# Designing an antibody Fv against a thioredoxin domain-containing protein

A methionine, offering its flexible, nonpolar side chain from a β-strand among charged neighbours, is the most distinctive residue of this site. The target is a thioredoxin domain-containing protein from Aquificaceae, and the binder is an antibody Fv. All structures here are computed, and effects on binding are judged from them rather than measured.

Target sequence: MWEGFEELTDKDIYDRAISGDKPAVVIFIKPEDPENERWFSLFSRLQRLYGDKVNFFYMDTSKTTSYQDLGIFVFPTVLYFRDTMELDRHDYFPSEEEVERSIRRLLRL

Starting Fv: VH: QVQLVESGPGRVKPSQTLSLTCTVSGDSISSYLIAWNWIRQPAGKELEWIGRIDYLGFTAYNPSLKSRVTISVDRSKNEFSLTLNSVTAADTAVYFCGRLVNLDGGQYWGQGTLVTVSS VL: AIQMTQSPSTLSASVGDRVTITCRASQDIIALLAWYQQKPGKAPKLLIYDASNLESGVPTRFSGSGSGTEFTLTISSLQPDDFASYYCQQLLKASTFGRGTKVEIK

Folding the sequences together gives this model.
């Protein structure tokens, strides 16, 4: 389902996303959630527009625990990181305009 | 109007620990999306980023200094601090604290404080 | 670490000259670059943020341009107050600075 997105583990979320070489969008999901399909569809469109400047990831919360330390209680949730700083999050299904605004915040556009 | 003021000893002996404090006025140390930086400049030389602590309390450090550096915050005093262990003469510099707002552009600087490492 | 190569290291100019200073990043930093002016004994002062945005209170003769790896600071008509050192700073990851450009009276 998450074609074009990299899966993160607890071992690599910090180095690959939080402190990664590019700004990062990380979607925390539960497997088999019917919501995953529309979240993937939305973020795939944004990945086509910004994928050369922003890395897109997902994390399966059935196999990981990092979401606990990040204060995530609702799934799916998306977090936005640049240079170790969390710059935005959505714990609800966002509009495309909201996602683009958050990505532009990452890029200071 | 936000002001940043560095304070600490002007001289530190080699092998000892340098400790500096930045007092923040006109803004809260916990303000949303703010990062609080330490930067230094040896006389006539390049600016060097030391590290930062952000509004969530997360730190990031210059890899070349990471083993010797700690940055912390005291929310009750509205201050953030730098600790640099095992100093040498190469650590002699003007030390600046800085305020970085993600949505408002680049960095705003304190006036700086000179620290000399000498016997 | 992202290396910032700033040139020239020293520039001699006269009042009224157009001055251009460049910074090259070792990797794509998007537009996450700031320019600072520093006078002797003083802290750096922000001129330009996000590569091209003029900081409030900075004279309009200052401008910035570029994205990706190549960036320029331009002073369209140099004034006496502009003789100083100038630095770029990348803000993508583990912030690093250019080595500076000293602008001197010719």
């Amino acid at each position: 389902m998450w074609e074009g997105f990299e899966e993160l583990t607890d071992k690599d979320i910090y180095d690959r996303a939080i402190s990664g070489d590019k700004p990062a969008v990380v979607i925390f999901i539960k497997p088999e959630d019917p919501e995953n399909e529309r979240w993937f569809s939305l973020f795939s469109r944004l990945q086509r527009l910004y994928g050369d400047k922003v890395n897109f990831f997902y994390m399966d919360t059935s196999k990981t625990t990092s979401y606990q330390d990040l204060g995530i209680f609702v799934f799916p949730t998306v977090l936005y990181f640049r240079d170790t700083m969390e710059l935005d999050r959505h714990d609800y299904f966002p509009s495309e305009e909201e996602v683009e605004r958050s990505i532009r915040r990452l890029l200071r556009l | 109007q936000v002001q940043l003021v560095e304070s600490g000893p002007g001289r530190v002996k080699p092998s000892q620990t340098l400790s500096l404090t930045c007092t923040v006025s006109g803004d809260s140390i916990s303000s949303y999306l703010i990062a609080w930086n330490w930067i230094r400049q040896p006389a006539g030389k390049e600016l060097e980023w030391i590290g930062r602590i952000d509004y969530l309390g997360f730190t990031a450090y210059n890899p070349s200094l990471k083993s010797r550096v700690t940055i912390s915050v005291d929310r009750s005093k509205n201050e953030f601090s730098l600790t640099l262990n095992s100093v040498t003469a190469a650590d002699t510099a003007v030390y600046f604290c800085g305020r970085l707002v993600n949505l408002d552009g680049g960095q705003y600087w304190g006036q700086g404080t000179l620290v000399t490492v000498s016997s | 670490a992202i290396q910032m190569t700033q040139s020239p290291s020293t520039l001699s100019a006269s009042v009224g000259d157009r001055v251009t200073i460049t910074c090259r990043a070792s990797q794509d930093i998007i537009a996450l670059l700031a320019w600072y002016q520093q006078k002797p004994g003083k802290a750096p002062k922000l001129l330009i943020y996000d590569a091209s945005n003029l900081e409030s209170g900075v004279p309009t003769r200052f401008s910035g341009s570029g994205s990706g790896t190549e960036f320029t600071l331009t002073i369209s008509s140099l004034q006496p107050d502009d003789f100083a050192s100038y630095y770029c700073q990348q803000l993508l990851k583990a912030s690093t600075f250019g080595r500076g450009t000293k602008v001197e009276i010719k």

Numbering is sequential along each chain. Binder residues are marked VH or VL, and unmarked residues belong to the target. Initially, VH Ala35, Asp54 and Tyr55 lie against Met85, VH Arg52 pairs with Asp83, and VL Asp50 pairs with Arg108. The starting Fv is the first lead.

## 1. VH L33H, VH N102L and VL I30M

Together, these substitutions are predicted to reduce affinity sharply. In the lead, VH Leu33 and Asn102 touch Leu87, the asparagine hydrogen-bonds to Arg82, and VL Ile30 meets Lys53 and Leu107. Leucine cannot make that side-chain hydrogen bond, and histidine brings polarity near Leu87. Either might matter, but the variant has no reliable pose to examine.

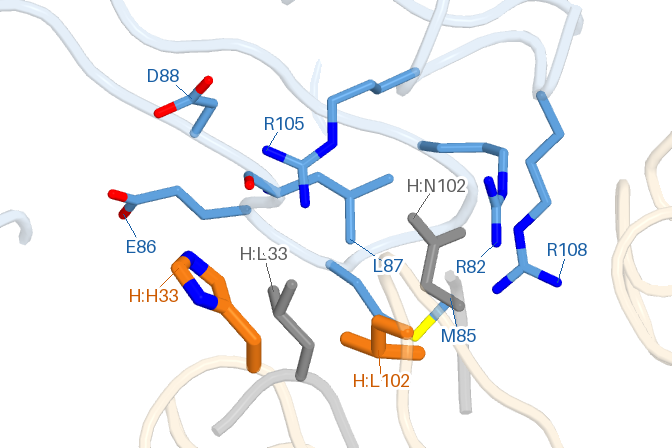
VH N102L and L33H near Arg82, Leu87 and Arg108, with old side chains gray, new ones orange and target residues blue. In every panel, a dashed line is a polar contact in that particular model; only those that persist from model to model count as bonds in the text.

## 2. VL I30L and VL L32F

When I30L and L32F are introduced, the modelled complex is much weaker. Both lie in CDR-L1, where VL Ile30 contacts Lys53 and Leu107 and VL Leu32 contacts Arg82 and Arg108. The changes preserve hydrophobicity, yet no convincing pose emerges, and the cause is unclear.

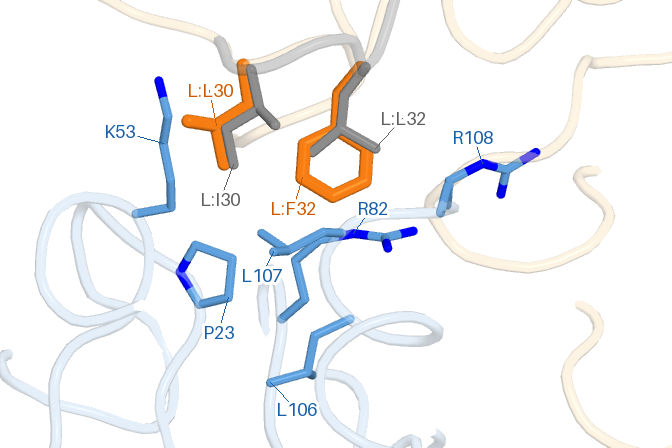
VL L32F and I30L overlaid on the earlier pose, near Lys53, Arg82, Leu107 and Arg108.

## 3. VH G106L and VL L32F

The predicted effect of this pair on binding is an improvement. VL Phe32 rests against Arg82 and Arg108, as leucine did, and its flat ring may suit their planar guanidinium groups. VH position 106, in CDR-H3, makes no lasting target contact with either residue. The pose shifts: VH Arg52 settles against Met85 while VH Asp54 and Tyr55 leave it. Neither substitution can take sole credit, and both enter the lead.

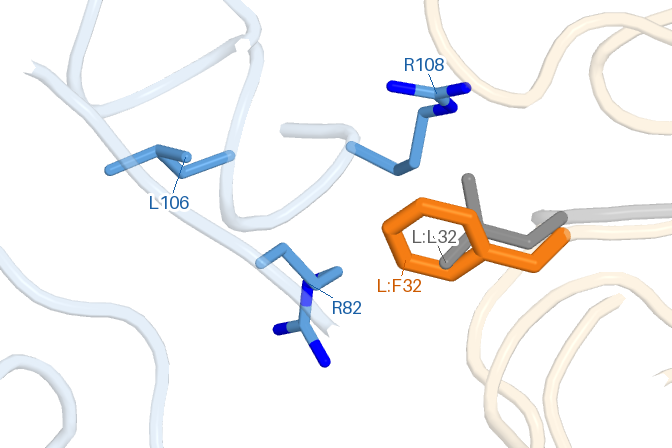
VL L32F near Arg82, Leu106 and Arg108, with the old binder overlaid on the new pose.

## 4. VH Y55H

The Y55H substitution is essentially neutral with respect to predicted affinity. VH Tyr55, in CDR-H2, hydrogen-bonds to Glu86 and Arg89. The shorter histidine touches Glu86 but makes neither bond. VH Tyr32 gains a hydrogen bond to Glu86, which may compensate. The lead is unchanged.

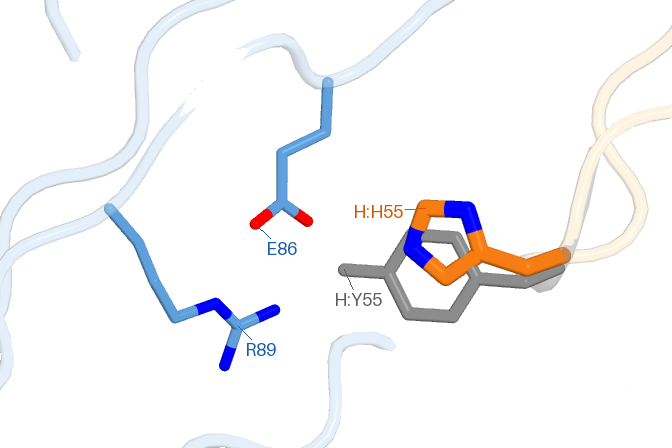
VH Y55H beside Glu86 and Arg89.

## 5. VH L56V

When L56V is introduced, the modelled complex is about as tight as before. Valine keeps the contact that VH Leu56 makes with Leu70 and also touches Asp69, while VH Tyr55 gains contact with Leu70. Either aliphatic side chain seems adequate here, and the lead keeps leucine.

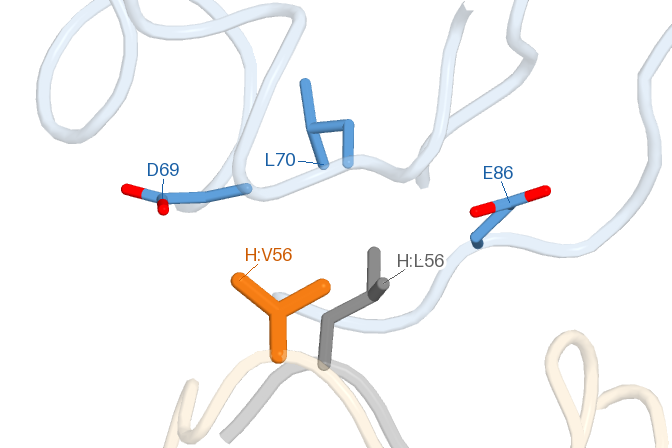
VH L56V near Asp69, Leu70 and Glu86.

## 6. VH R52Y, VH Y55P and VL K93R

The computed effect of these substitutions, judged against the current lead, is a large reduction in binding. VH Arg52 engages both the carboxylate and the backbone of Asp83, and tyrosine lacks its charge. Proline removes the hydrogen bonds of VH Tyr55 and constrains the loop. VL Lys93 only grazes Asp21 and Asp83. With no dependable pose, these effects cannot be separated.

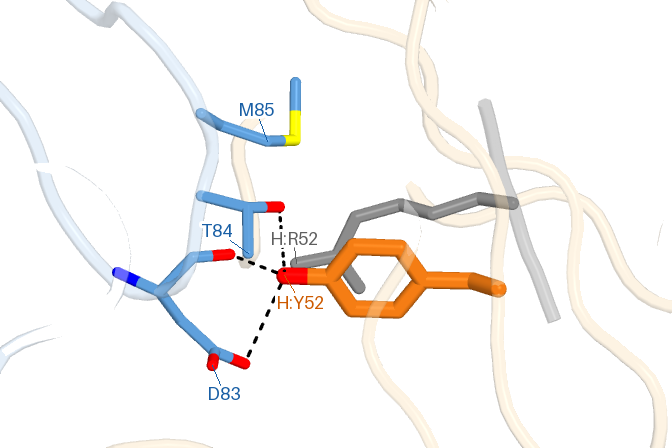
VH R52Y near Asp83, Thr84 and Met85.

## 7. VH L56F, VL F32V and VL D50N

This combination is expected to reduce affinity greatly, and its placement on the target is uncertain. It adds bulk where VH Leu56 meets Leu70, removes the ring beside Arg82 and Arg108, and neutralizes VL Asp50, which forms salt bridges with Arg105 and Arg108. Any of these could contribute.

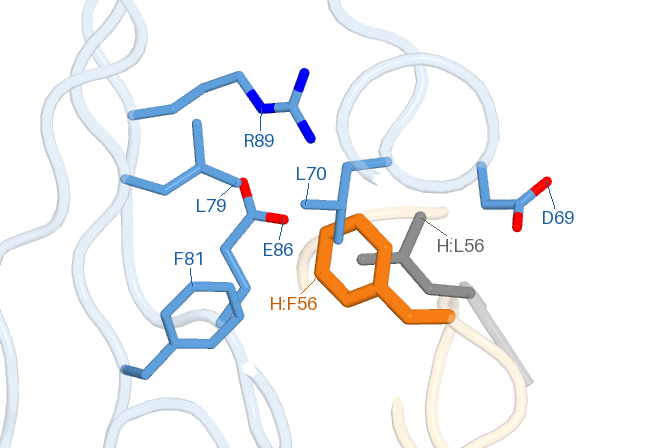
VH L56F overlaid on the earlier pose, near Asp69, Leu70 and Phe81.

## 8. VH L33I, VH F58V and VL A31Q

With these substitutions, the predicted complex is weaker. VH Phe58 spans Tyr14, Ile18 and Leu70, whereas valine reaches Tyr14 and Thr84, abandoning much of that hydrophobic patch. VH Ile33 retains Glu86 and Leu87 but loses Asp88. VL position 31 scarcely meets Arg108 in either form. Lost packing is a plausible cause, though no substitution is isolated.

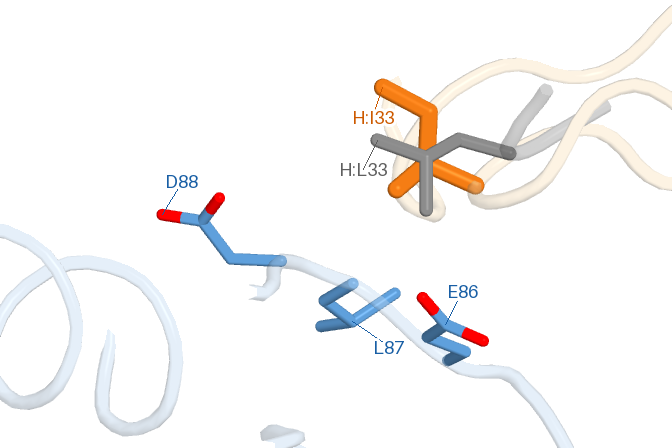
VH L33I beside Glu86, Leu87 and Asp88.

## 9. VH R52A

The predicted effect of R52A on binding is a severe reduction, with no trustworthy pose remaining. Alanine cannot supply the salt bridge and hydrogen bond to Asp83, and it offers little surface to Met85. This single change shows that the model depends on VH Arg52, although it removes charge and bulk together.

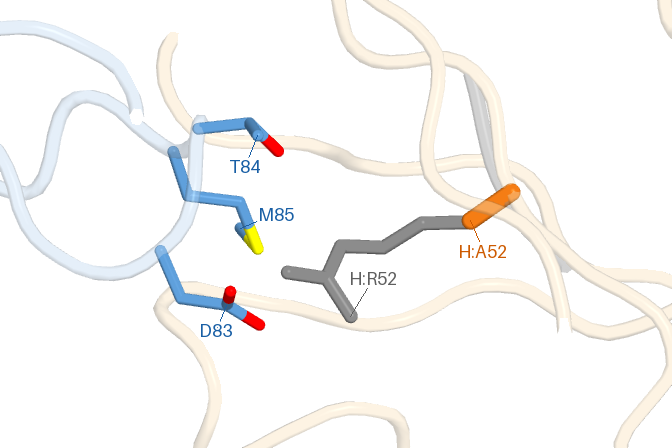
VH R52A overlaid on the earlier pose, near Asp83, Thr84 and Met85.

## 10. VH T59A and VL D50Q

These substitutions lower the computed affinity. VH position 59 bonds to Tyr14 through its backbone, so alanine preserves that interaction. VL Gln50, in CDR-L2, still touches Arg108 but forfeits the salt bridges with Arg105 and Arg108. The missing charge is the likelier explanation.

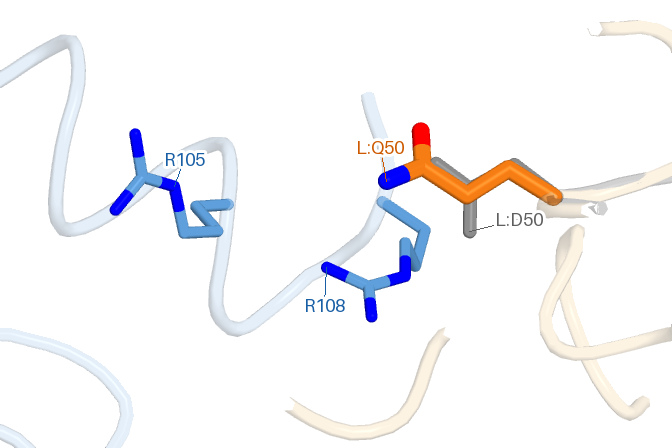
VL D50Q beside Arg105 and Arg108.

## 11. VL L92F

When L92F is introduced, the modelled complex is tighter. Both leucine and phenylalanine at this CDR-L3 position lie against Arg82, so the gain involves no new partner. The ring may give the arginine a broader surface or a cation–π interaction. VL Phe92 joins the lead.

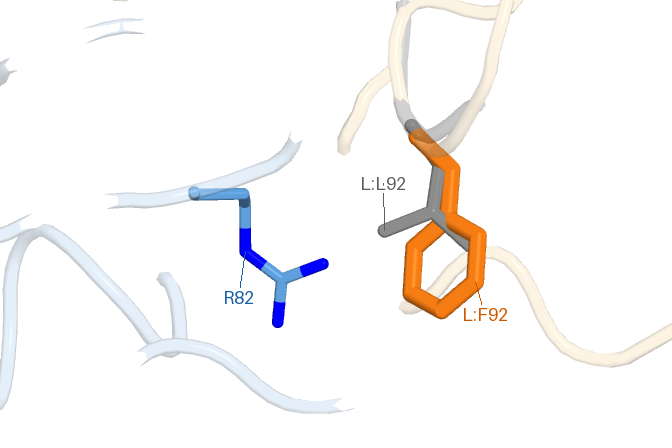
VL L92F beside Arg82.

## 12. VH R52M

The effect of R52M on predicted binding is a large reduction, and the pose is unresolved. Methionine is long and could in principle cover Met85, but it cannot replace the salt bridge to Asp83 or the hydrogen bonds to Asp83 and Thr84. Taken with the alanine and tyrosine variants, this suggests that VH position 52 needs the guanidinium group as well as length.

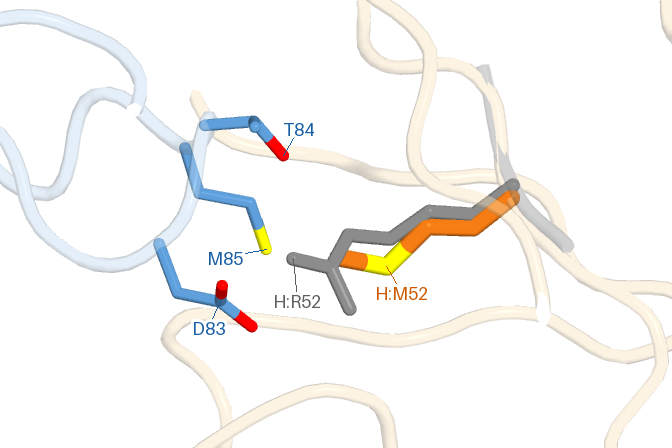
VH R52M near Asp83, Thr84 and Met85.

## 13. VH T59N, VL I30W and VL D50W

This set is predicted to reduce affinity markedly. VH Asn59 keeps the backbone bond to Tyr14. VL Trp30 presses against Arg82 and Leu107, which isoleucine only brushed, and VL Trp50 lies against Arg105 and Arg108 without the former salt bridge to Arg108. The added bulk apparently does not repay the lost charge, and may itself fit poorly.

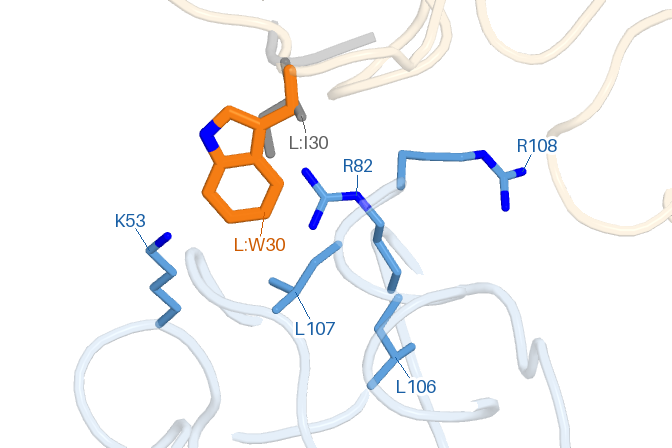
VL I30W near Arg82, Leu107 and Arg108.

## 14. VH L103T and VL F32L

When both are introduced, the computed complex is far weaker. VH Leu103, in CDR-H3, covers Arg82, Met85 and Leu87. Threonine hydrogen-bonds to Arg108 but no longer reaches Leu87. VL Leu32 keeps Arg82 and Arg108 as partners without an aromatic face, and VH contacts with Glu86 and Arg89 also slip. Either smaller side chain could be responsible.

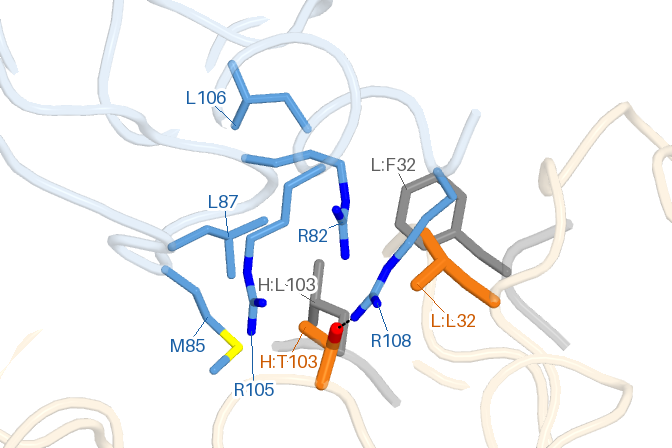
VH L103T and VL F32L near Arg82, Met85, Leu87 and Arg108.

## 15. VH D54G, VH Y55H and VL I30L

The predicted effect of these substitutions, judged against the current lead, is an improvement. VH Asp54 only skims Thr84, and glycine only skims Met85, but removing a carboxylate near an acidic stretch may help. VH His55 gives up the bonds to Glu86 and Arg89, and VH Tyr32 again takes up Glu86. VL Leu30 makes firmer contact with Leu107, which VL Phe32 now reaches too.

Y55H was neutral alone, and I30L with L32F fared badly in variant 2, so context appears to matter. The credit remains shared, and all three are carried forward.

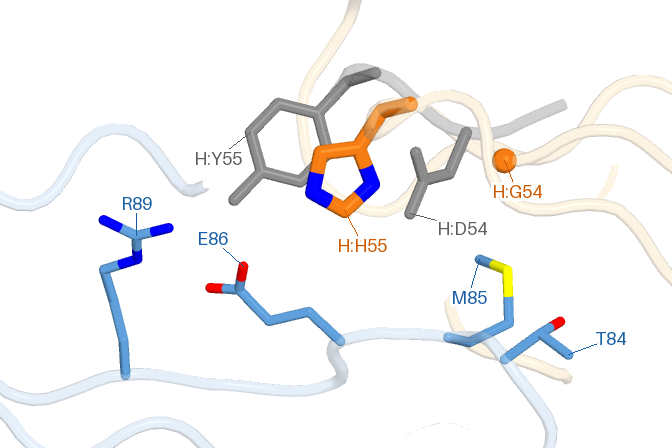
VH Y55H and D54G near Thr84, Met85, Glu86 and Arg89.

## 16. VH L56R, VH N102E and VL F32E

These substitutions greatly reduce the modelled affinity. Each creates ion pairing: VH Arg56 with Glu86, VH Glu102 with Arg105, and VL Glu32 with Arg82 and Arg108. However, VH Arg56 trades packing against Leu70 for a backbone hydrogen bond and approaches the like-charged Arg89. VL Glu32 loses Leu106 and Leu107, and VH Asp104 and VL Asp50 lose their bridges to Arg105. The new charges seem to displace useful interactions.

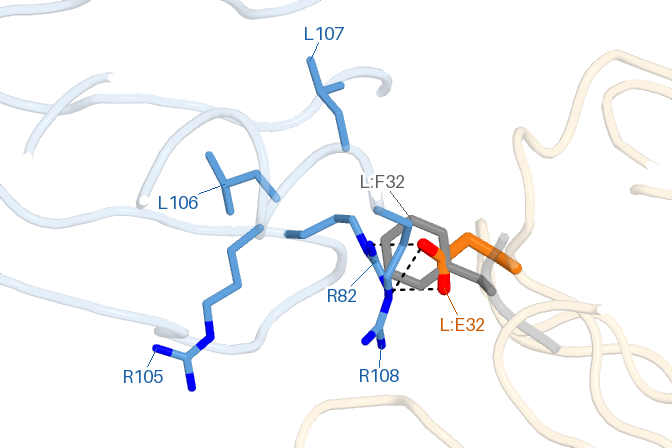
VL F32E near Arg82, Leu106, Leu107 and Arg108.

## The resulting design

Variant 15 is the best overall, carrying VH D54G, Y55H and G106L and VL I30L, L32F and L92F. It has a confidently modelled interface and is predicted to bind far better than the starting Fv.

Final Fv: VH: QVQLVESGPGRVKPSQTLSLTCTVSGDSISSYLIAWNWIRQPAGKELEWIGRIGHLGFTAYNPSLKSRVTISVDRSKNEFSLTLNSVTAADTAVYFCGRLVNLDGLQYWGQGTLVTVSS VL: AIQMTQSPSTLSASVGDRVTITCRASQDILAFLAWYQQKPGKAPKLLIYDASNLESGVPTRFSGSGSGTEFTLTISSLQPDDFASYYCQQLFKASTFGRGTKVEIK

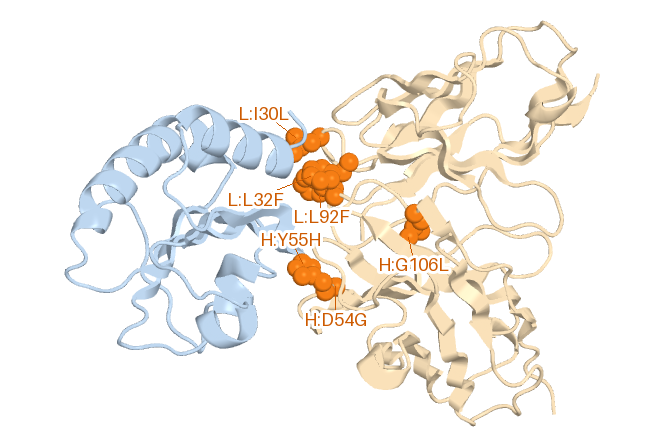
The final complex, with the target pale blue, the binder pale orange and side chains that differ from the start as orange spheres.

## What the target wants from a binder

The predictions most clearly favor arginine at VH 52, bonded to Asp83 and Thr84 and lying against Met85. They also favor aromatic rings beside Arg82, at VL 92 and, less directly, VL 32. Acidic side chains at VL 50 and VH 104 complement Arg105 and Arg108, although VH 104 is never varied.

Hydrophobic coverage completes the modelled interface: VH Leu103 over Met85 and Leu87, VH Leu33 on Leu87, VH Phe58 over Tyr14, Ile18 and Leu70, and VL Leu30 on Leu107. VH 55 tolerates tyrosine or histidine, and VH 56 leucine or valine.

The predictions argue against replacing VH Arg52. With less certainty, because the evidence comes from combined substitutions, they also disfavor neutralizing VL Asp50, shrinking the large hydrophobic side chains, and trading nonpolar packing for extra salt bridges.